Mutating a minibinder against a bacterial RidA family protein

A lone phenylalanine sits between two threonines in a short strand of the target, a bacterial RidA family protein. The starting design, a 94-residue minibinder, paired one of its own strands with this stretch of backbone.

Target sequence: MIAGLLCIHRYLLQFGGRIPLLLCVIISCYNKTTEGNEEGKRVSQPEKKVTFTHPETMPKGFGYSHVVEATGGRTIYISGQVSLNQEGQVVGEGDLAAQTKQVFENIKAALEAVDSRFEDVVKLTIFMTDITQIPIVREVRDTYVNTLTPPASSAVEVSRLIKEEFLIEIEAIAVANAR

Starting binder: QTRVTVERISDDEKIITIVFPRRNEDGELERRRITFRFRRLGPDDPYVEADITVQIQGPRAVTIYNMPARVPLSEDDNVITEEAFQELLQLALQ

The two are predicted to dock like this:
């Protein structure tokens, strides 16, 4: 039986107006007899669950999660992005930071096209022609991802990308809420 | 230790964040963050969209649930009622 429901204010969010909002919410023990009403109210189950895990049995990571487990939602695969703008022009030739930013902007655009956002990204795979420059990529990445819950990640050096002008290519997997 | 914040983005968008500690079934301390984002999509819409995010930060893992809801506003003053908010909160606490 519920105990400890102490302070509930009528001052809830009002829309289309100006109201001083004072909300005092007490986390109570449970009223298990309450169910969602069928008459005119929508009560939803979780549409997705994502867990970012750092097992104690594994080394500490550098800005990535060892394991990301996703259940439910929409799985979104984003083809590897390179430093091309909307007009198909190379951005930031010889400039890894500029190329990395353009690549992340392209991923962001792909996510937006399918009603997703960067917080939904669960995996990044980073291909570079010079892995010694990975700190530059990490700095740019951290302006896009949530660093508390970073995606799982791989980063590798390759001898060549599809064109010599490209210094980096990044592919992504996301799990978004259902539509 | 429970912390509640309310952020007014606009007349038609508001965020309530509740942060509190809770022990899991294994007795480990977790930090729970529940975020309610309420958005009214039109000025005459009798409902608000609610995007509920539950973040559970434990010692070795962070779990995030996303739960959408659609909540009626009261007819007389366009508010989310106490009863409706409590129902959303109970859902988020499961």
């Amino acid at each position: 039986m519920i105990a400890g429901l102490l302070c509930i204010h009528r001052y809830l969010l009002q829309f289309g107006g100006r109201i001083p909002l004072l909300l005092c919410v007490i986390i109570s023990c449970y009223n298990k007899t309450t169910e969602g009403n069928e008459e005119g109210k929508r009560v939803s189950q979780p549409e997705k669950k994502v867990t970012f895990t750092h097992p104690e049995t594994m080394p500490k990571g550098f800005g990535y999660s060892h394991v990301v487990e996703a259940t439910g939602g929409r799985t979104i695969y984003i083809s590897g992005q390179v430093s091309l703008n909307q007009e198909g022009q190379v951005v930031g030739e010889g400039d890894l930071a500029a190329q990395t930013k353009q690549v992340f902007e392209n991923i962001k655009a792909a996510l937006e096209a399918v009603d997703s956002r960067f917080e939904d990204v669960v995996k990044l795979t980073i291909f570079m022609t010079d892995i010694t420059q990975i700190p530059i990529v990490r700095e740019v990445r951290d302006t896009y991802v949530n660093t508390l819950t970073p995606p799982a990640s791989s980063a590798v050096e390759v001898s060549r990308l599809i064109k010599e002008e490209f210094l980096i290519e990044i592919e992504a997997i996301a799990v978004a809420n259902a539509r | 230790q429970t912390r509640v914040t309310v952020e007014r983005i606009s007349d038609d968008e508001k965020i309530i964040t509740i942060v509190f500690p809770r022990r899991n079934e294994d007795g480990e301390l977790e930090r729970r963050r529940i975020t309610f984002r309420f958005r009214r999509l039109g000025p005459d819409d009798p409902y608000v969209e609610a995007d509920i995010t539950v973040q559970i930060q434990g010692p070795r893992a962070v779990t995030i649930y996303n739960m959408p809801a659609r909540v009626p506003l009261s007819e007389d003053d366009n508010v989310i009622t106490e009863e409706a908010f409590q129902e959303l909160l109970q859902l988020a606490l499961q």

That phenylalanine is target F52. The binder's fifth strand made backbone hydrogen bonds with it and with target V50, K48 and E47, while other binder segments met the target's N-terminal region. All structures and changes in binding described here were computed by a model assessing predicted interfaces, and none was measured. Each step mutated the incumbent, the best binder so far, and was compared with it.

Step 1. I64V shortened a fifth-strand residue whose backbone was hydrogen-bonded to that of target V50. Predicted affinity decreased sharply, and the incumbent stayed. The variant could not be placed reliably on the target. Since valine offers the same backbone groups, the extra carbon of isoleucine may have supported local packing, though the contacts did not show this.

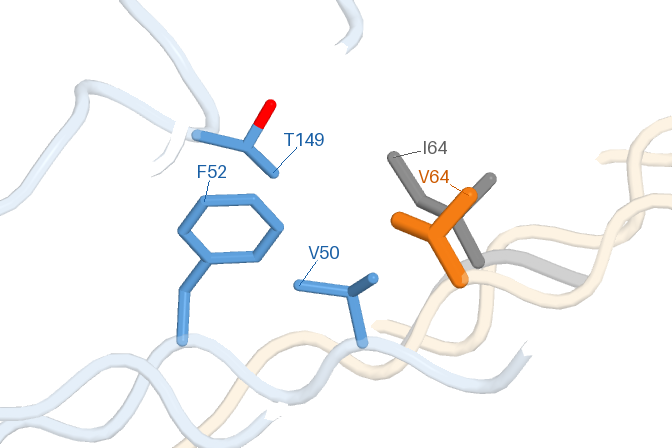
I64V near target V50, F52 and T149, with the old side chain gray, the new one orange and target residues blue. Throughout, dashed lines are the polar contacts of just the one model drawn; a bond that most other predictions lack is treated as absent in the text.

Step 2. N78D put a negative charge on a loop residue that shared a backbone hydrogen bond with target F15. Predicted affinity was lower, and the mutation was dropped. That bond survived and binder Q90 gained contact with target Y30, but binder D11 lost its backbone bond to target G16. A second carboxylate beside binder D77 may have unsettled these loops.

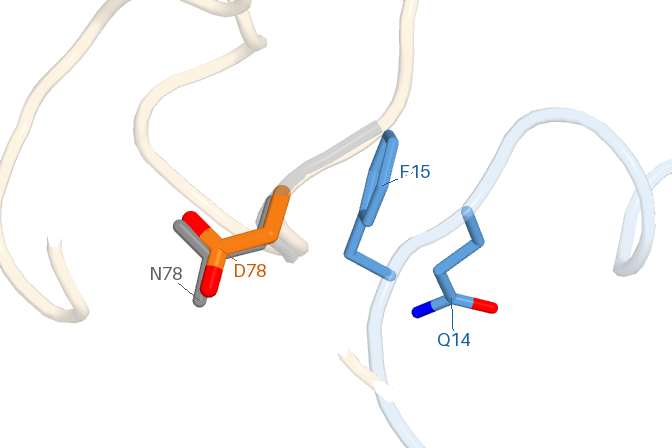
N78D beside target Q14 and F15.

Step 3. F85H replaced a helix phenylalanine that rested against target V25. The variant had lower predicted affinity and was set aside. No dependable binding arrangement emerged, but the smaller, more polar histidine ring plausibly suited this hydrophobic patch less well.

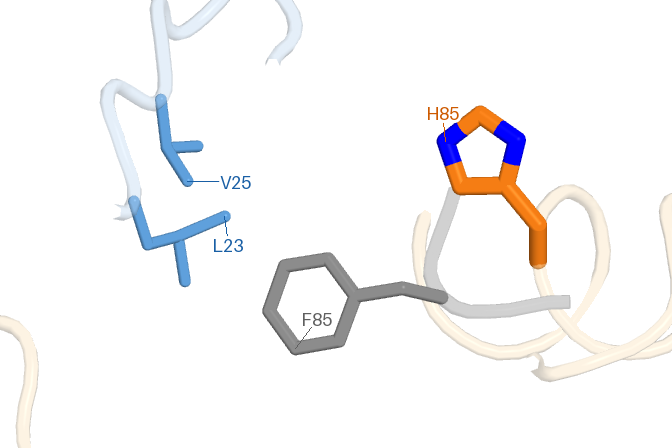
F85H laid onto the incumbent's pose, with target L23 and V25.

Step 4. F85V placed a small hydrophobic residue at the same contact with target V25. Predicted affinity decreased, so phenylalanine remained. The binder's placement was again uncertain. Together with the histidine result, this suggested that the position needed both bulk and nonpolar character, although valine's poor fit to helices could also have contributed.

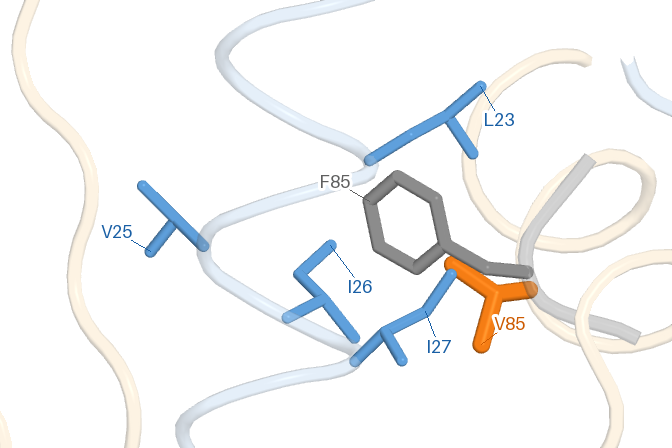
F85V with target L23, V25, I26 and I27.

Step 5. R60Y, Y65H and L89I were made together. Binder R60 had a backbone bond to target H54 and a salt bridge to target E56, Y65 lay against target P46 and K49, and helix residue L89 touched target I27. Predicted affinity was about the same, and none was kept. Y60 retained the backbone bond and hydrogen-bonded to target E56, H65 touched only target K49, and I89 grazed target L6. Either each change was tolerated or their effects offset one another.

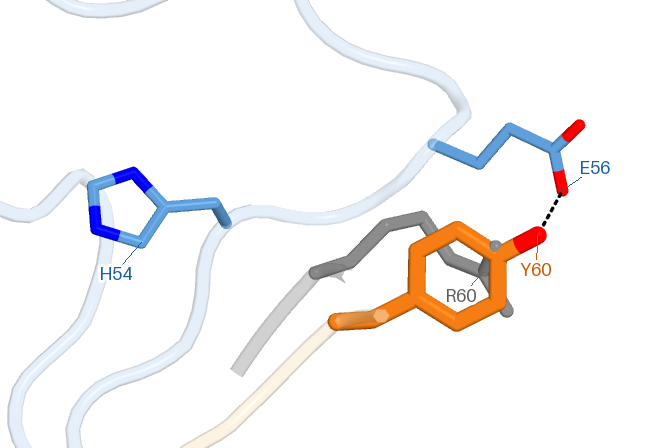
R60Y beside target H54 and E56.

Step 6. M67Y introduced an aromatic ring where a fifth-strand methionine touched target P46. Predicted affinity increased, and the variant became the incumbent. Y67 covered both Q45 and P46 of the target, and binder Q94 gained a hydrogen bond to the backbone of target S44. Aromatic rings often stack well on proline, and the broader side chain probably helped seat the binder against this loop.

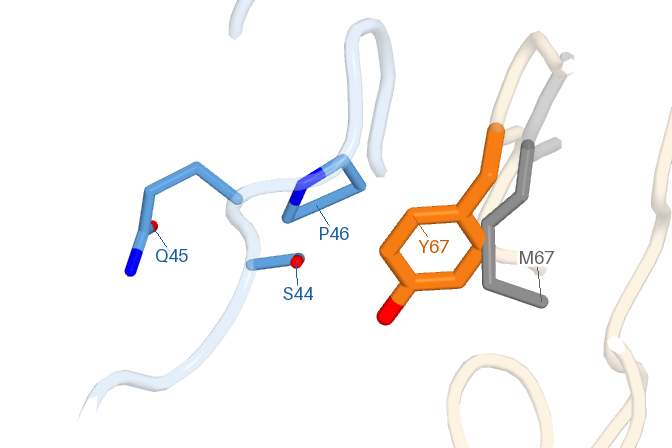
M67Y with target S44, Q45 and P46.

Step 7. N78D was tried in the new incumbent, where the asparagine still made its backbone bond to target F15. Predicted affinity hardly moved, and N78 stayed. The bond persisted, while binder K14 lost contact with target L12. Aspartate thus helped in neither background, and its cost seemed to depend on the surrounding interface.

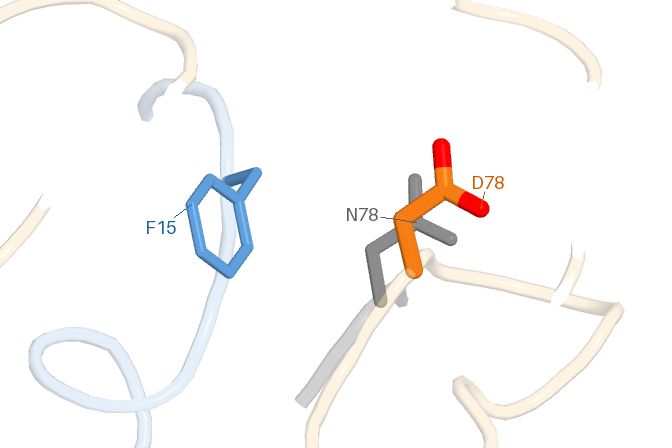
N78D beside target F15.

Step 8. R60N removed the charge from the loop residue that bonded to the backbone of target H54 and formed a salt bridge with target E56. Predicted affinity was essentially unchanged, leaving the incumbent in place. N60 kept the backbone bond and still touched target E56, and binder D11 gained packing against target G16. The salt bridge appeared dispensable, perhaps because water competes well for charged groups at a surface.

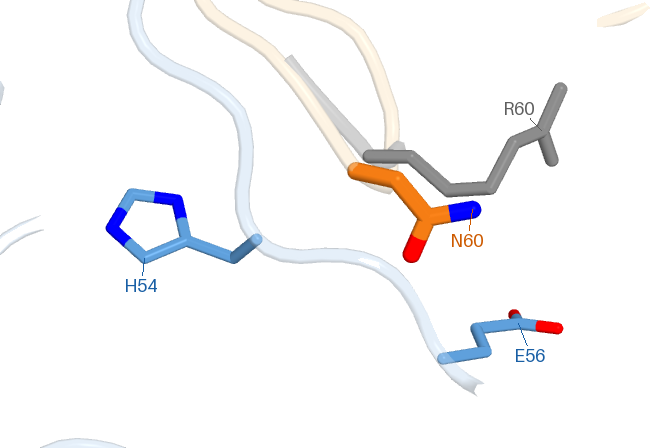
R60N with target H54 and E56.

Step 9. P68R, A69R and I80V changed two fifth-strand positions and one in a loop. P68 had leaned on target E47, A69 had no regular partner, and I80 had bonded to the backbone of target L13 and touched target F15. Predicted affinity was higher, and all three were carried forward. In a shifted pose, R68 hydrogen-bonded to the backbone of target A178, R69 brushed target S44 and E47, and V80 had no lasting contact. Several contacts with the target's N-terminal region were also exchanged. The arginines' reach may have helped, as might removing proline from a strand, but this step did not separate the three mutations.

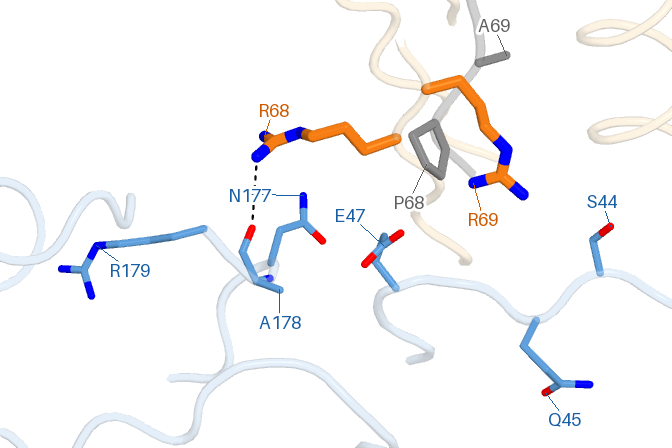
P68R and A69R among target S44, Q45, E47, N177, A178 and R179.

Step 10. I64V was made in this background, with I64 still paired to target V50. The result was a decrease in predicted affinity, and isoleucine was retained. This time the valine could be seen keeping the backbone bond, while binder V6 lost contact with target I19. Two unfavorable results implied that the side chain mattered even though the position's evident contact was through its backbone.

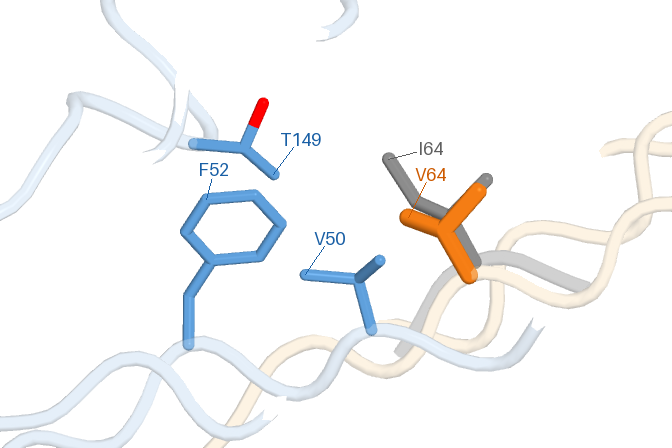
I64V near target V50, F52 and T149.

Step 11. V62T, Y67T and F85H were combined. V62 had paired with the backbone of target F52 and touched target T149, Y67 had covered target Q45 and P46, and F85 by now lay against target H9 and L12. Predicted affinity was much lower, and the set was discarded. T62 preserved its contacts, T67 met target P46 and E47, and H85 only skimmed target P20 and L21. As the pose moved, binder Q57 left target L148, and binder Q94 lost its packing against target V43 and S44. Losing two large aromatic side chains was a plausible cause, consistent with steps 3 and 6, but each mutation's share was unknown.

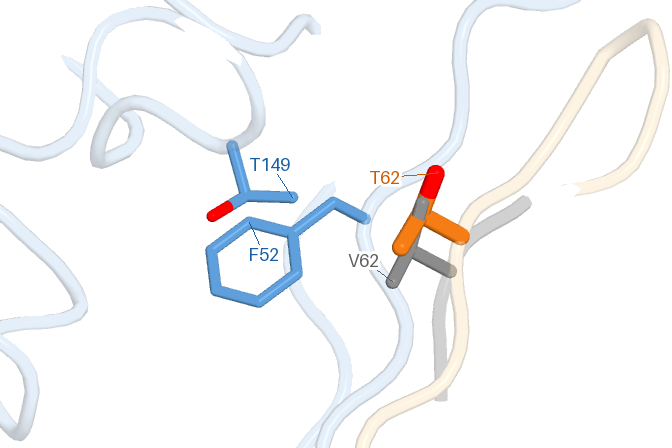
V62T beside target F52 and T149.

Step 12. A61F enlarged a fifth-strand alanine that sat against target T53. A large decrease in predicted affinity followed, and alanine stayed. The model found no convincing placement for the variant. The likeliest inference was that a phenyl ring did not fit here and obstructed the pairing of the strands.

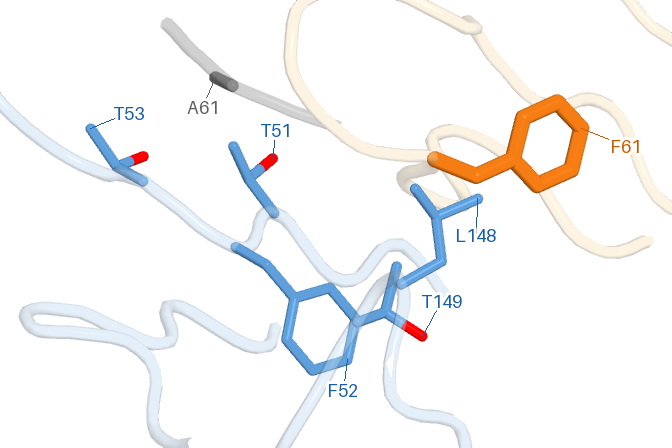
A61F laid onto the incumbent's pose, with target T51, F52, T53, L148 and T149.

Step 13. R60N was repeated, with the arginine still bonded to target H54 and salt-bridged to target E56. Predicted affinity remained similar, and R60 was kept. The pose shifted, yet N60 held the backbone bond and made a hydrogen bond to target E56. Every residue tried here preserved the bond to target H54, which may explain the position's tolerance.

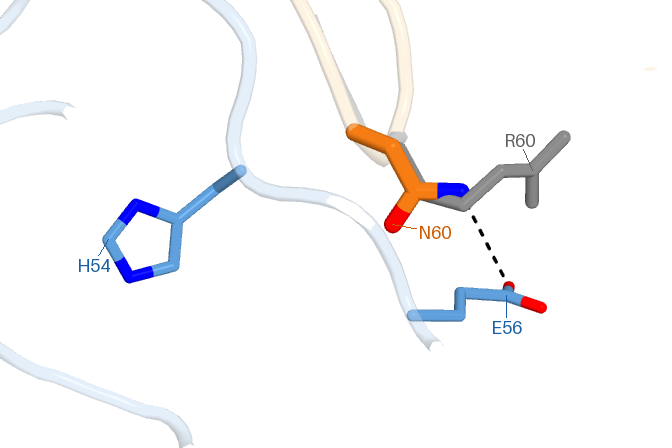
R60N beside target H54 and E56.

Step 14. T2V replaced a hydroxyl with a methyl near the binder's N terminus, where threonine touched target C24 and I27 and hydrogen-bonded to target S28. There was little change in predicted affinity, and the mutation was not adopted. V2 made only glancing contact with target L23, while a shift brought binder L89 against target I26. The threonine's contacts were apparently minor or readily replaced.

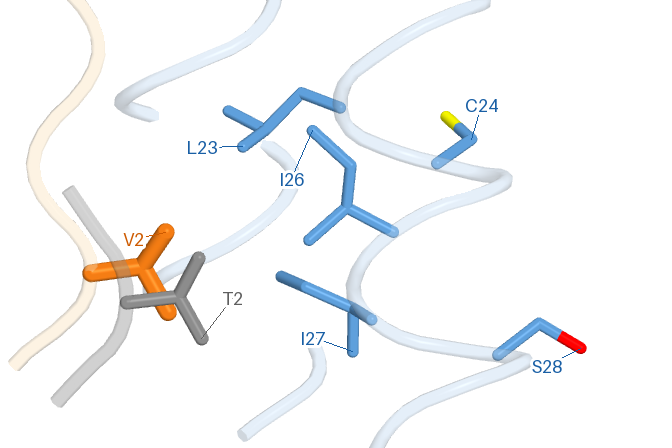
T2V with target L23, C24, I26, I27 and S28.

Step 15. V80I restored the original residue at a loop position that had no consistent target contact. Predicted affinity held level, so V80 remained. Isoleucine recovered the backbone bond to target L13 and the contact with target F15, and other early contacts returned, including binder L89 with target I27. This suggested that the gain in step 9 came from one or both arginine mutations, and that added contacts need not raise predicted affinity.

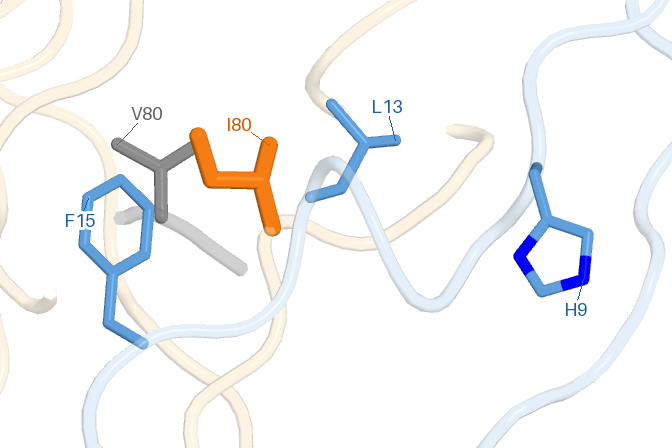
V80I with target H9, L13 and F15.

Step 16. N66Y altered a fifth-strand residue that made backbone bonds to target E47 and K48 and nestled against target K48 and N177. Predicted affinity increased, making this variant the incumbent. Y66 kept both bonds and the packing against target K48, though not against N177. Elsewhere, binder V79 gained target F15 and binder V6 lost target I19. The contacts offered no clear explanation, but tyrosine favors strands more than asparagine does and may have steadied the pairing.

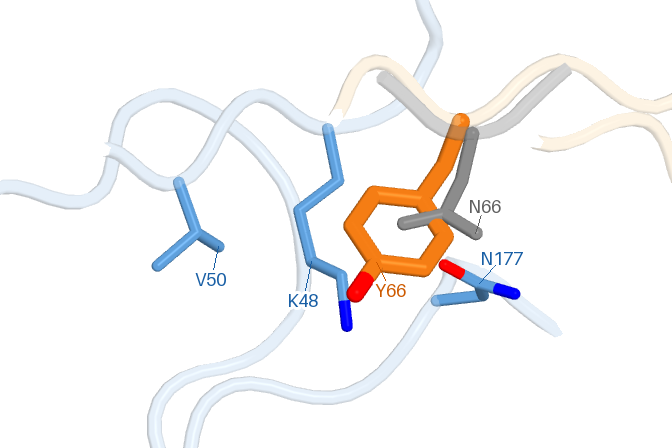
N66Y near target K48, V50 and N177.

Step 17. Y65M exchanged the neighboring ring, which lay against target P46 and K49, for a flexible nonpolar chain. With higher predicted affinity, the variant took over as incumbent. M65 kept both partners as the pose adjusted. Binder V62 reached target L148, Y66 moved its packing from target K48 to E47, and R68 added a hydrogen bond to the backbone of target R179. Methionine may have covered the same surface while letting the whole strand settle more favorably.

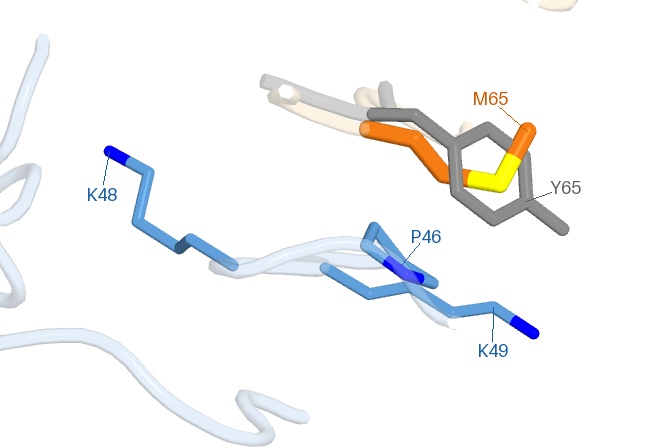
Y65M with target P46, K48 and K49.

Step 18. E82M replaced a helix glutamate that had no stable partner on the target. Predicted affinity was roughly unchanged, and the incumbent stood. In a shifted pose, M82 touched target V25. As in step 15, extra contact with the target's N-terminal region seemed to count for little.

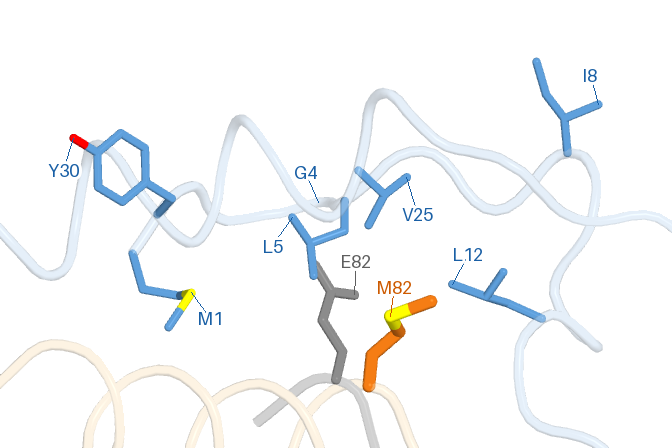
E82M with target M1, G4, L5, I8, L12, V25 and Y30.

The best design was the one from step 17, carrying Y65M, N66Y, M67Y, P68R, A69R and I80V. Its predicted affinity was far higher than that of the starting binder, and its interface was modelled with confidence.

Final binder: QTRVTVERISDDEKIITIVFPRRNEDGELERRRITFRFRRLGPDDPYVEADITVQIQGPRAVTIMYYRRRVPLSEDDNVVTEEAFQELLQLALQ

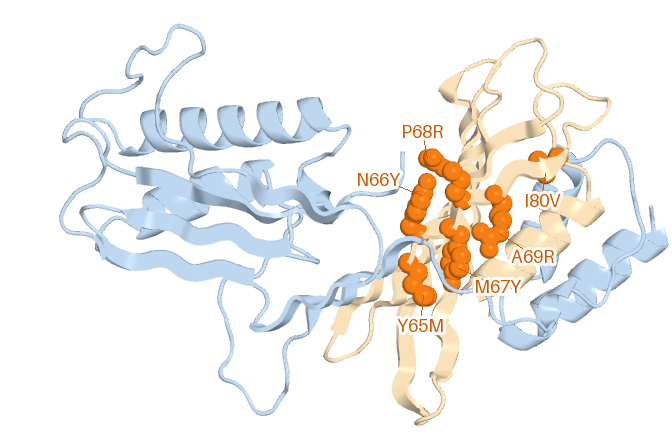
The final complex, with the target pale blue, the binder pale orange and the side chains that differ from the start as orange spheres.

For this target, the predictions favored a binder strand whose positions 62, 64 and 66 paired with the backbone of target F52, V50, K48 and E47. Along that strand they preferred a small alanine at 61, isoleucine over valine at 64, flexible methionine at 65, and tyrosines at 66 and 67, the latter covering target Q45 and P46. Arginines at 68 and 69, tested only together, ended up bonding to the target's C-terminal backbone and forming a salt bridge with target E47, respectively. Away from the strand, a large hydrophobic residue was favored at binder position 85, which finally rested on target I26.

The predictions were largely indifferent to the charge at binder position 60 and to the substitutions tried at 2, 80 and 82. They gave no support to aspartate at 78, and they argued against a bulky ring at 61, a shorter side chain at 64, and a smaller or more polar residue at 85.